# Designing a minibinder against a DUF2241 protein

The target is a DUF2241 domain-containing protein from Planctomycetota.

Target sequence: MNGETDLQTLLEKMEPELQMGEFVFCTMAPEVASDPEAASKLCFSAIGQFIEPEGLTLILAKSEAETKRLDFAYPCRMITLKVHSSLEAVGFLAAVTDKLARRGISVNAISAYFHDHLFVPSERAEEAMNVLNDIVKGRA

Starting binder sequence: SEEERRIARLIDEIYNLVASRGVLSEEELRQLRNMLRFNAREMGLTAEKFAKMLSGLQAMPDFELRMTLRVMMKVYEIERRRRERARRQ

Predicted complex (target, then binder):
Amino acid sequence: MNGETDLQTLLEKMEPELQMGEFVFCTMAPEVASDPEAASKLCFSAIGQFIEPEGLTLILAKSEAETKRLDFAYPCRMITLKVHSSLEAVGFLAAVTDKLARRGISVNAISAYFHDHLFVPSERAEEAMNVLNDIVKGRA
Amino acid sequence: SEEERRIARLIDEIYNLVASRGVLSEEELRQLRNMLRFNAREMGLTAEKFAKMLSGLQAMPDFELRMTLRVMMKVYEIERRRRERARRQ
């Protein structure tokens, strides 16, 4: 089933939802990768992975990174935009992230198969939700 | 040394285990052997840690084994390149 592509419809029906839990961004250390049980656990517990020339990026629950004493960055919360956006949609994520940027809120976004997900600093998560809800209500 | 001979045997055992499971291509199997040698020579992995690696991989179902090995080999390749660049400076 194809997702929605109309910008005005996506903005009005965005339905932002703040997910439970706090996340962080990590990279897998070579020492961890040499231990298959540890490597497996991290990969299957991560909510996201991305391979870069410099390393494997992992998005993990902050509690797991702390328990395993991993170096991490960007303590954040995840906001799911519940509207089913098409991967071919133009302008939706740009419009959303522009509004957050104008408020000085850092955003890291993932356009996944079903939804867009926004990662914002933990301390700015409630403010980000207010901005997104204003967009939905047309108050932006 | 005895440690080095045990490591060599364990590397062969890991390679044969993975090859027998059919989860990697021929090219990926060559990469696996290169990774195991790198772990021994450059990372200093002990025979005990290779034995733990063998045991852990043996316990995994095929899909987990495939995914885990791919991640291990990707991180190996990245670290190898990083060290190669560092030696040239």
């Amino acid at each position: 089933m194809n997702g929605e592509t109309d910008l005005q419809t996506l903005l009005e029906k965005m339905e932002p939802e703040l997910q439970m839990g706090e996340f962080v961004f990590c990279t897998m250390a070579p020492e961890v990768a040499s231990d298959p049980e540890a490597a497996s656990k991290l990969c299957f517990s991560a909510i996201g992975q991305f391979i870069e020339p410099e390393g494997l990026t992992l998005i993990l629950a902050k509690s797991e990174a702390e328990t395993k004493r991993l170096d991490f960055a960007y303590p954040c919360r995840m906001i799911t935009l519940k509207v089913h956006s098409s991967l071919e949609a133009v302008g939706f994520l740009a419009a959303v992230t522009d509004k957050l940027a104008r408020r000085g809120i850092s955003v890291n976004a993932i356009s996944a198969y079903f939804h867009d997900h926004l990662f914002v600093p933990s301390e700015r998560a409630e403010e980000a939700m207010n901005v997104l809800n204003d967009i939905v209500k047309g108050r932006a | 040394s005895e440690e080095e001979r045990r490591i060599a045997r364990l590397i062969d055992e890991i390679y044969n285990l993975v090859a027998s499971r059919g989860v990697l291509s021929e090219e990926e199997l060559r990469q696996l052997r290169n990774m195991l040698r790198f772990n021994a020579r450059e990372m200093g992995l002990t025979a005990e840690k290779f034995a733990k690696m063998l045991s852990g991989l043996q316990a995994m179902p095929d899909f987990e084994l495939r995914m885990t090995l791919r991640v291990m080999m990707k991180v190996y390749e990245i670290e190898r390149r990083r060290r190669e660049r560092a030696r040239r400076q």

All structures and binding effects described here are predicted by a model, and none is an experimental measurement.

## 1. K52Y and R82A

The starting binder is the first reference, meaning the best design so far. How does it respond to K52Y in helix 3 and R82A in helix 4?

Prediction: The candidate is a poorer predicted binder. Neutral tyrosine cannot replace K52's salt bridge to target D35 and finds no lasting contact. Position 82 has no stable partner before or after, so the lost charge pair may contribute.

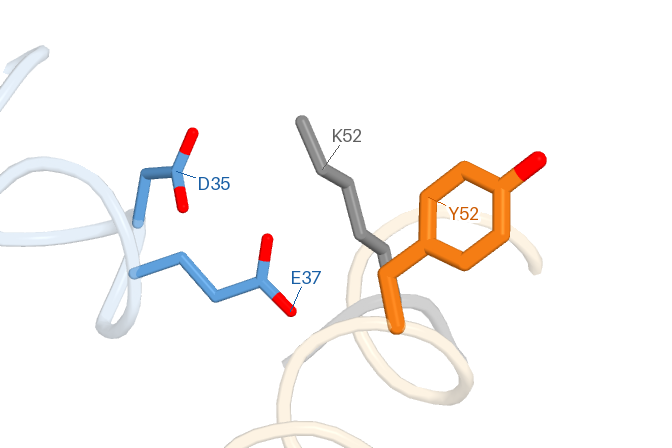
K52Y near target D35 and E37, with the old side chain gray, the new one orange and target residues blue. Each close-up shows one of several predicted models, with close polar atoms joined by dashes; the text counts only contacts that most of the models share.

## 2. F63Q and T68H

What follows from F63Q and T68H, both in helix 4?

Prediction: The pair is expected to reduce affinity greatly. In the reference, F63 rests against target F44, and T68 against target P36 and S40. Histidine may be too bulky for threonine's place, but the candidate cannot be positioned reliably, so its contacts are unknown.

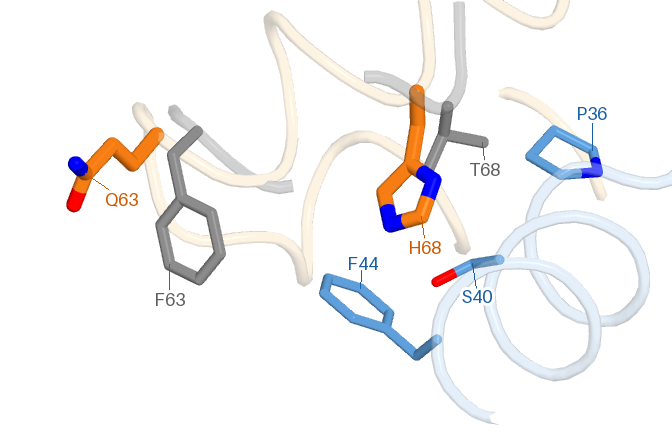
T68H and F63Q with target P36, S40 and F44.

## 3. L45V and F63L

How does the loop substitution L45V fare alongside F63L?

Prediction: This candidate underperforms by a wide margin in silico. L45 touches target S34 and F63 touches target F44, whereas neither replacement holds a contact. Both remain hydrophobic, but the smaller side chains may lack the reach.

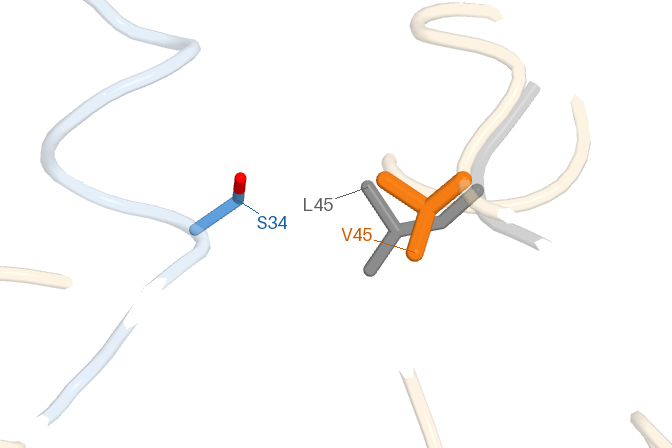
L45V beside target S34.

## 4. K52L and V75L

What happens with K52L in helix 3 and V75L in helix 4?

Prediction: The result is a much poorer predicted binder. Leucine cannot form K52's salt bridge with target D35, and it may fit badly where V75 meets target M28, P30 and A33. No dependable bound arrangement emerges to check either idea.

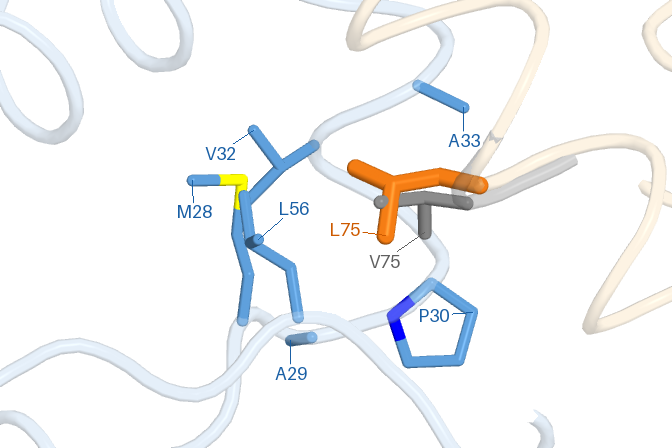
V75L among target M28, P30, A33 and their neighbors.

## 5. M67P and K74I

Do M67P and K74I, both in helix 4, help or hurt?

Prediction: Together they are expected to enhance affinity, and the candidate becomes the reference. P67 settles against target F44, which methionine only grazed, while binder F63 loses its packing there. I74 keeps lysine's contact with target I51, plausibly offering a better hydrophobic match. Binder V75 also gains target L56. Neither substitution can be credited alone.

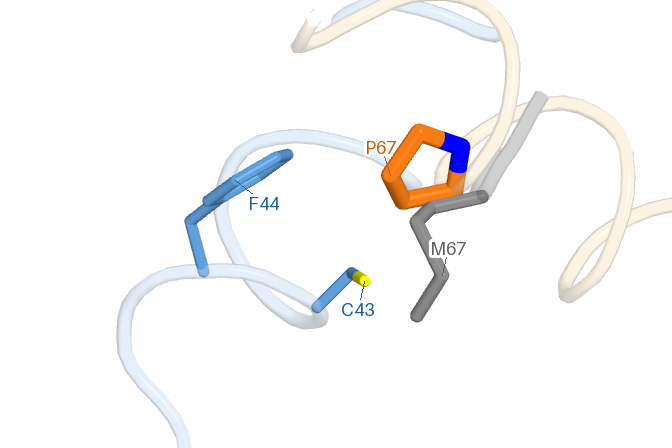
M67P beside target C43 and F44.

## 6. M53I and P67I

What is the effect of M53I in helix 3 combined with P67I?

Prediction: A large drop in affinity is expected. M53 spans target S34 and P36, but the shorter, branched I53 reaches only P36. I67 still meets target F44. The binder also loses K52's salt bridge and the contacts of V71 with target L56 and V75 with target P30, suggesting a wider shift.

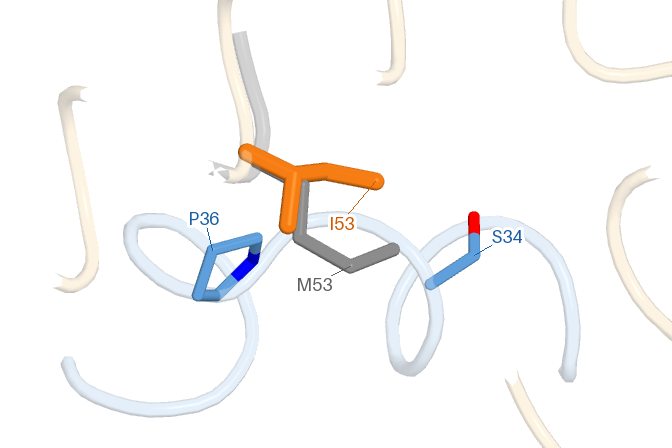
M53I with target S34 and P36.

## 7. M53Q and P67W

How do the same positions respond to M53Q and P67W?

Prediction: The candidate underperforms the reference in silico. Q53 keeps target P36 and trades packing on target S34 for a hydrogen bond to its backbone. W67 covers target C43 as well as F44. Losses elsewhere may outweigh these additions: K52's salt bridge, E64's packing on target S40 and V75's on target P30.

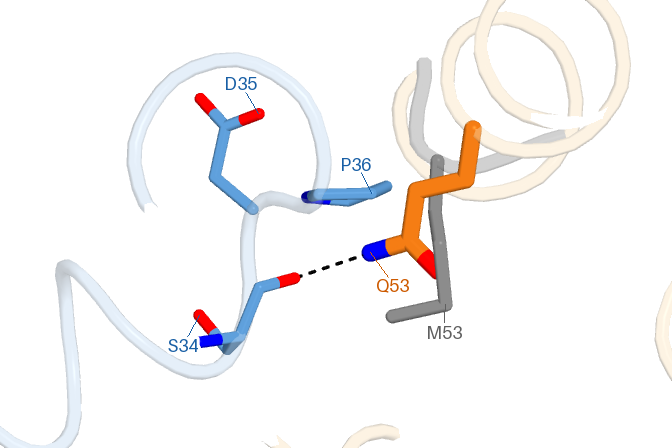
M53Q alongside target S34, D35 and P36.

## 8. F63M and E64A

What do the adjacent helix 4 substitutions F63M and E64A do?

Prediction: They yield a poorer predicted binder. Position 63 only brushes target F44 with either side chain. A64 retains F44 but gives up glutamate's hydrogen bond and packing with target S40, a likely cost of shrinking to a methyl group.

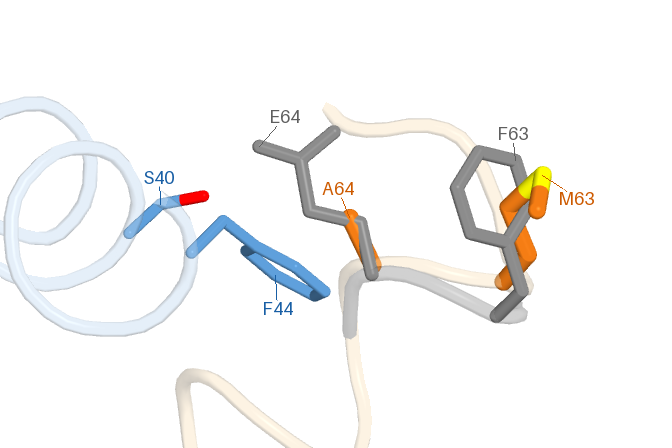
E64A and F63M with target S40 and F44.

## 9. N39L and V75L

How does N39L in helix 2 perform with V75L?

Prediction: This combination is expected to reduce affinity. L39 lies against target S34, which asparagine hardly reached. L75 keeps target M28, A33 and L56 but exchanges P30 for V32. Binder K52, V71 and I78 also lose contacts, so leucine's shape may unsettle the surrounding fit.

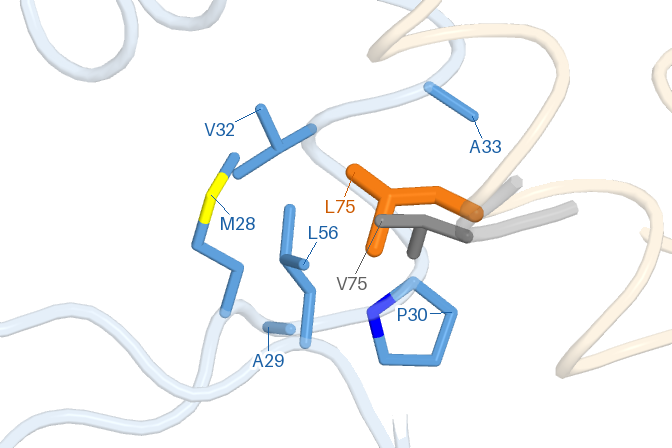
V75L with target M28, P30, V32, A33 and L56.

## 10. P67L and I78V

Where do P67L and I78V, both in helix 4, leave the design?

Prediction: It underperforms in silico. L67 still touches target F44, and V78 still touches target E54 and G55, so the direct contacts explain little. Indirect losses may matter, including the hydrogen bond from binder T68 to target S40.

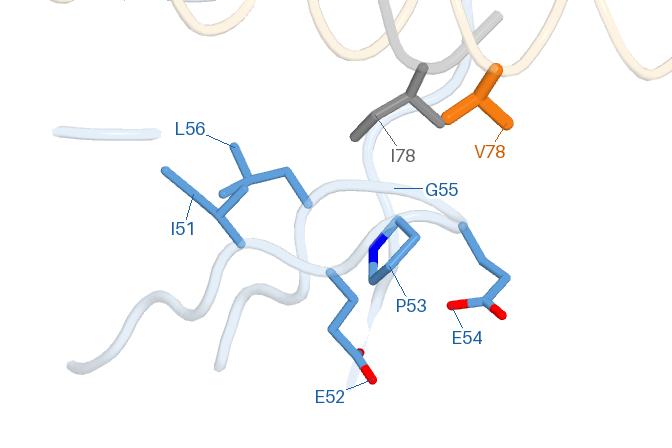
I78V beside the target stretch from I51 to L56.

## 11. L57F and V71F

What comes of L57F in helix 3 and V71F in helix 4?

Prediction: The candidate is a better predicted binder and takes over as the reference. F57 contacts target P36, as leucine did. F71 keeps valine's target partners M28, C43 and L56 and adds V32, A39, L42 and L58, suggesting that the ring fills a hydrophobic pocket. Binder N39 gains a hydrogen bond to the backbone of target A33. K52's salt bridge disappears, so it seems dispensable here.

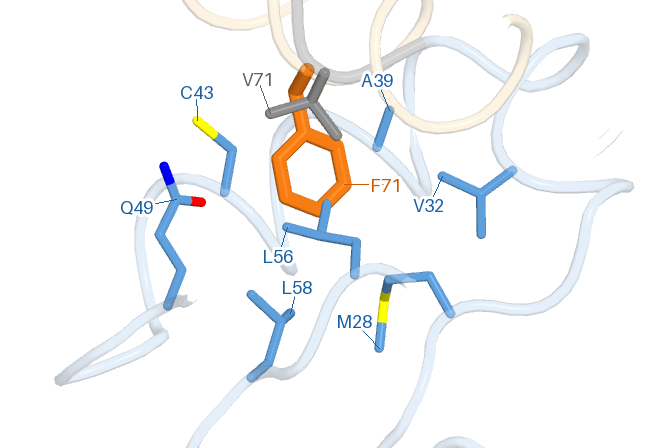
V71F among target M28, V32, A39, C43, L56 and L58.

## 12. P67M and F71V

What if P67M and F71V restore the starting residues at these sites?

Prediction: The reversal is expected to reduce affinity. M67 maintains contact with target F44, but V71 reaches only target M28, C43 and L56, probably leaving the pocket underfilled. Binder N39 also loses its hydrogen bond.

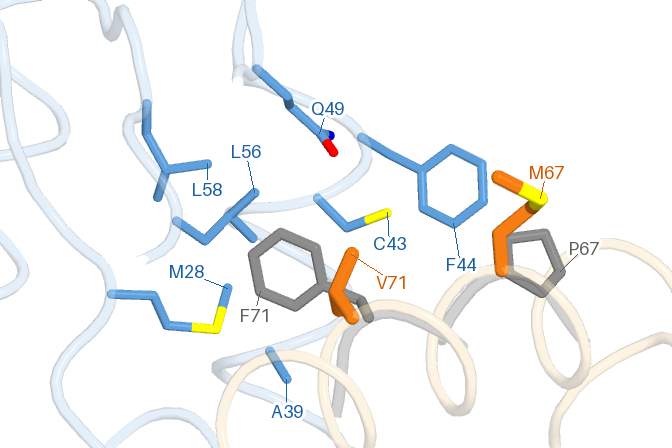
F71V and P67M with target M28, C43, F44, L56 and L58.

## 13. F71N and E79S

How do the polar substitutions F71N and E79S behave in helix 4?

Prediction: They make a far poorer predicted binder. N71 hydrogen-bonds to target Q49 but retains only L56 of the ring's packing partners. A small amide probably cannot compensate for so much lost hydrophobic burial. S79 scarcely reaches target P30, which glutamate rested against.

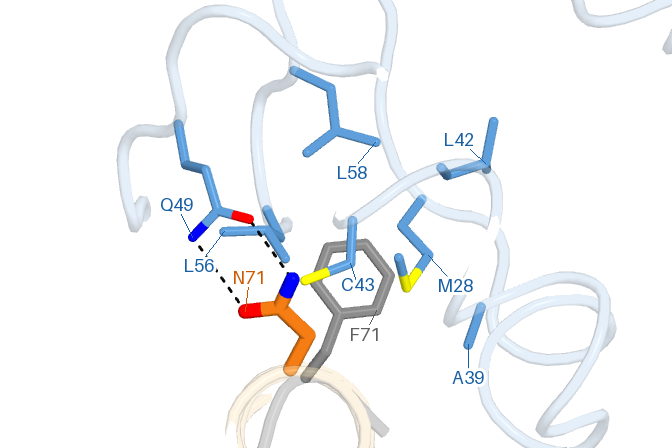
F71N with target Q49, L56 and nearby residues.

## 14. F57L and F71L

How does a candidate carrying F57L and F71L compare?

Prediction: It underperforms the reference in silico. Position 57 touches target P36 either way. L71 holds target A39, C43 and L56 but lets go of M28, V32, L42 and L58, suggesting that size and shape matter here as well as hydrophobicity.

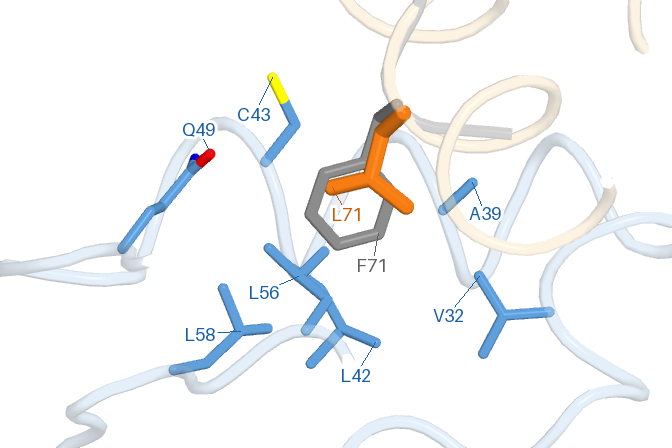
F71L among target V32, A39, L42, C43, L56 and L58.

## 15. M72Q and I74F

What results from M72Q and I74F in the middle of helix 4?

Prediction: These substitutions are expected to reduce affinity sharply. In the reference, M72 lies across target A33, S34, P36 and A39, and I74 meets target I51 and L56. Burying a polar amide or accommodating a larger ring could be costly, but the modelled complex is too uncertain to show the new contacts.

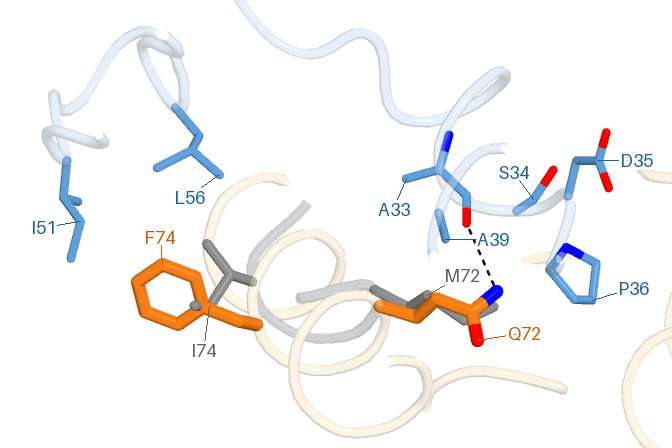
M72Q and I74F with target A33, S34, P36, A39, I51 and L56.

## 16. F71M and I78W

What does pairing F71M with I78W do?

Prediction: The candidate underperforms severely in silico. Where I78 touched target G55 and L56, W78 lies along P53, E54 and G55 and hydrogen-bonds to the P53 and E54 backbone. M71 keeps only target M28, C43 and L56. The new bonds apparently cannot offset the thinner pocket packing, and tryptophan's bulk may add its own penalty.

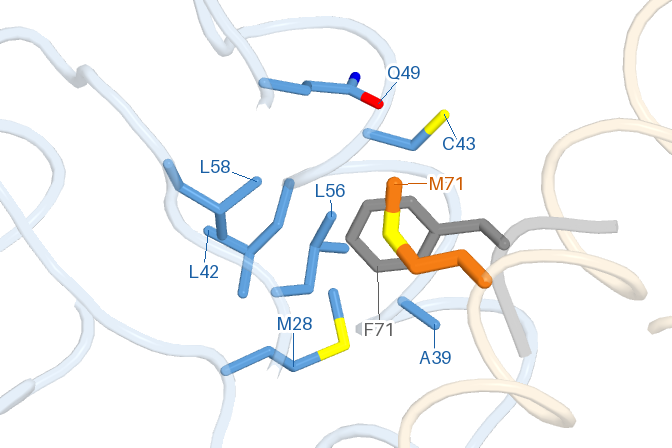
F71M among target M28, A39, L42, C43, L56 and L58.

## 17. N39F and I74L

How does the design respond to N39F in helix 2 and I74L in helix 4?

Prediction: Expected affinity is essentially unchanged, and the reference stays. L74 preserves contact with target I51 and L56. F39 swaps the hydrogen bond to target A33 for packing and keeps S34. New target contacts from binder R82 and R85 may balance those lost by binder F71 and V75.

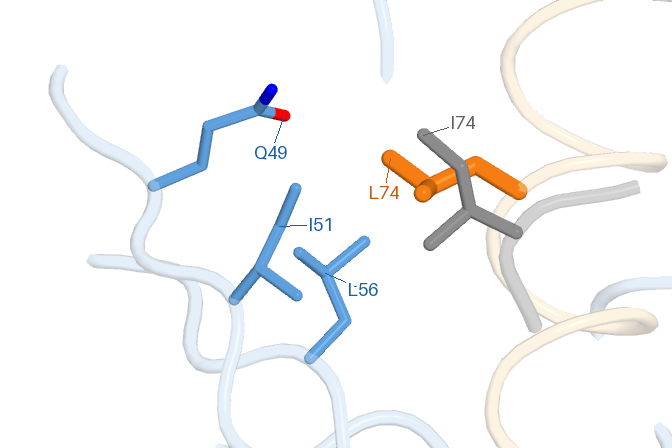
I74L beside target Q49, I51 and L56.

## 18. F63E and V75I

What is the outcome of F63E and V75I, both in helix 4?

Prediction: The candidate outperforms the reference in silico and replaces it. Position 63 only skims target F44 before and after, which may be why a charge is tolerated. I75 retains target M28, P30, V32 and A33 and adds L56, although binder F71 loses V32. Extending valine while keeping its branching plausibly helps, but that effect is not isolated.

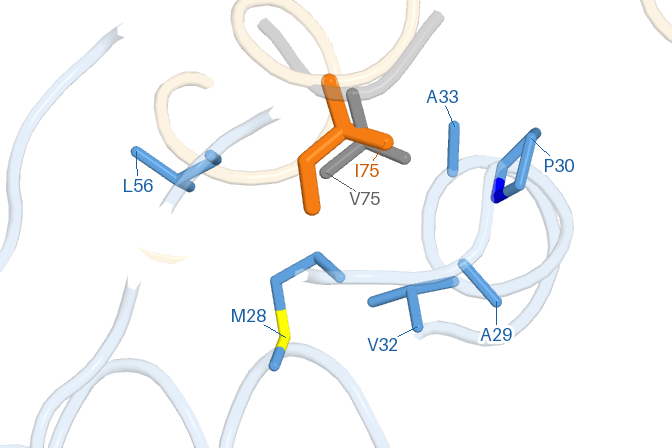
V75I with target M28, P30, V32, A33 and L56.

## 19. M35W and F71M

How does M35W in helix 2 fare together with F71M?

Prediction: This is a poorer predicted binder. W35 leans on target A33, which methionine hardly touched, and hydrogen-bonds to its backbone, but binder N39 loses its own bond there. M71 keeps target C43, L56 and L58 while giving up M28, A39 and L42, again suggesting an underfilled pocket.

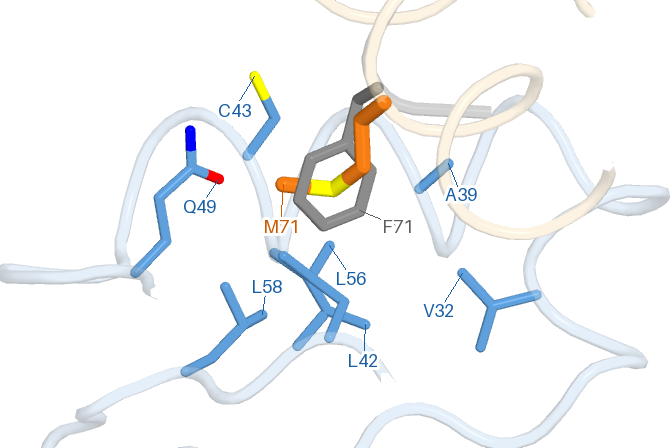
F71M with target A39, L42, C43, L56 and L58.

## What this target wants from a binder

The best design overall is candidate 18, a far better predicted binder than the start. It carries L57F, F63E, M67P, V71F, K74I and V75I.

Final binder sequence: SEEERRIARLIDEIYNLVASRGVLSEEELRQLRNMLRFNAREMGLTAEKFAKMLSGFQAMPDEELRPTLRFMMIIYEIERRRRERARRQ

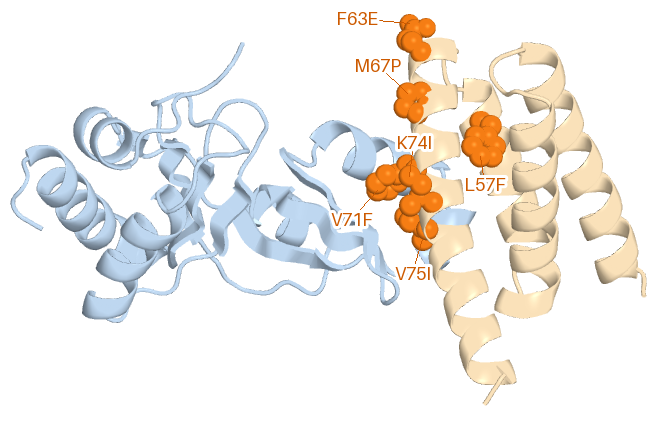
The final complex, with the target pale blue, the binder pale orange and side chains that differ from the start as orange spheres.

The predictions favor a largely hydrophobic interface built on binder helix 4. The clearest preference is phenylalanine at 71, against target M28, A39, L42, C43, L56 and L58. Every candidate that replaces it underperforms in silico, though each also carries another substitution.

Around that ring, the predictions favor isoleucine at 75 near target M28 and P30, isoleucine or leucine at 74 against target I51 and L56, and isoleucine at 78. Binder M53, F57, T68 and M72 gather around target P36, while P67 meets target F44. Binder E64 supplies a hydrogen bond to target S40. Position 63 need not be aromatic in this setting.

Because the substitutions come in pairs, the warnings are tentative. The predictions argue against smaller or polar residues at 71, leucine at 75, shortening L45 or E64, bulky rings at 68 or 74, and glutamine at 72. They also disfavor gaining a hydrogen bond at the expense of hydrophobic packing in the pocket.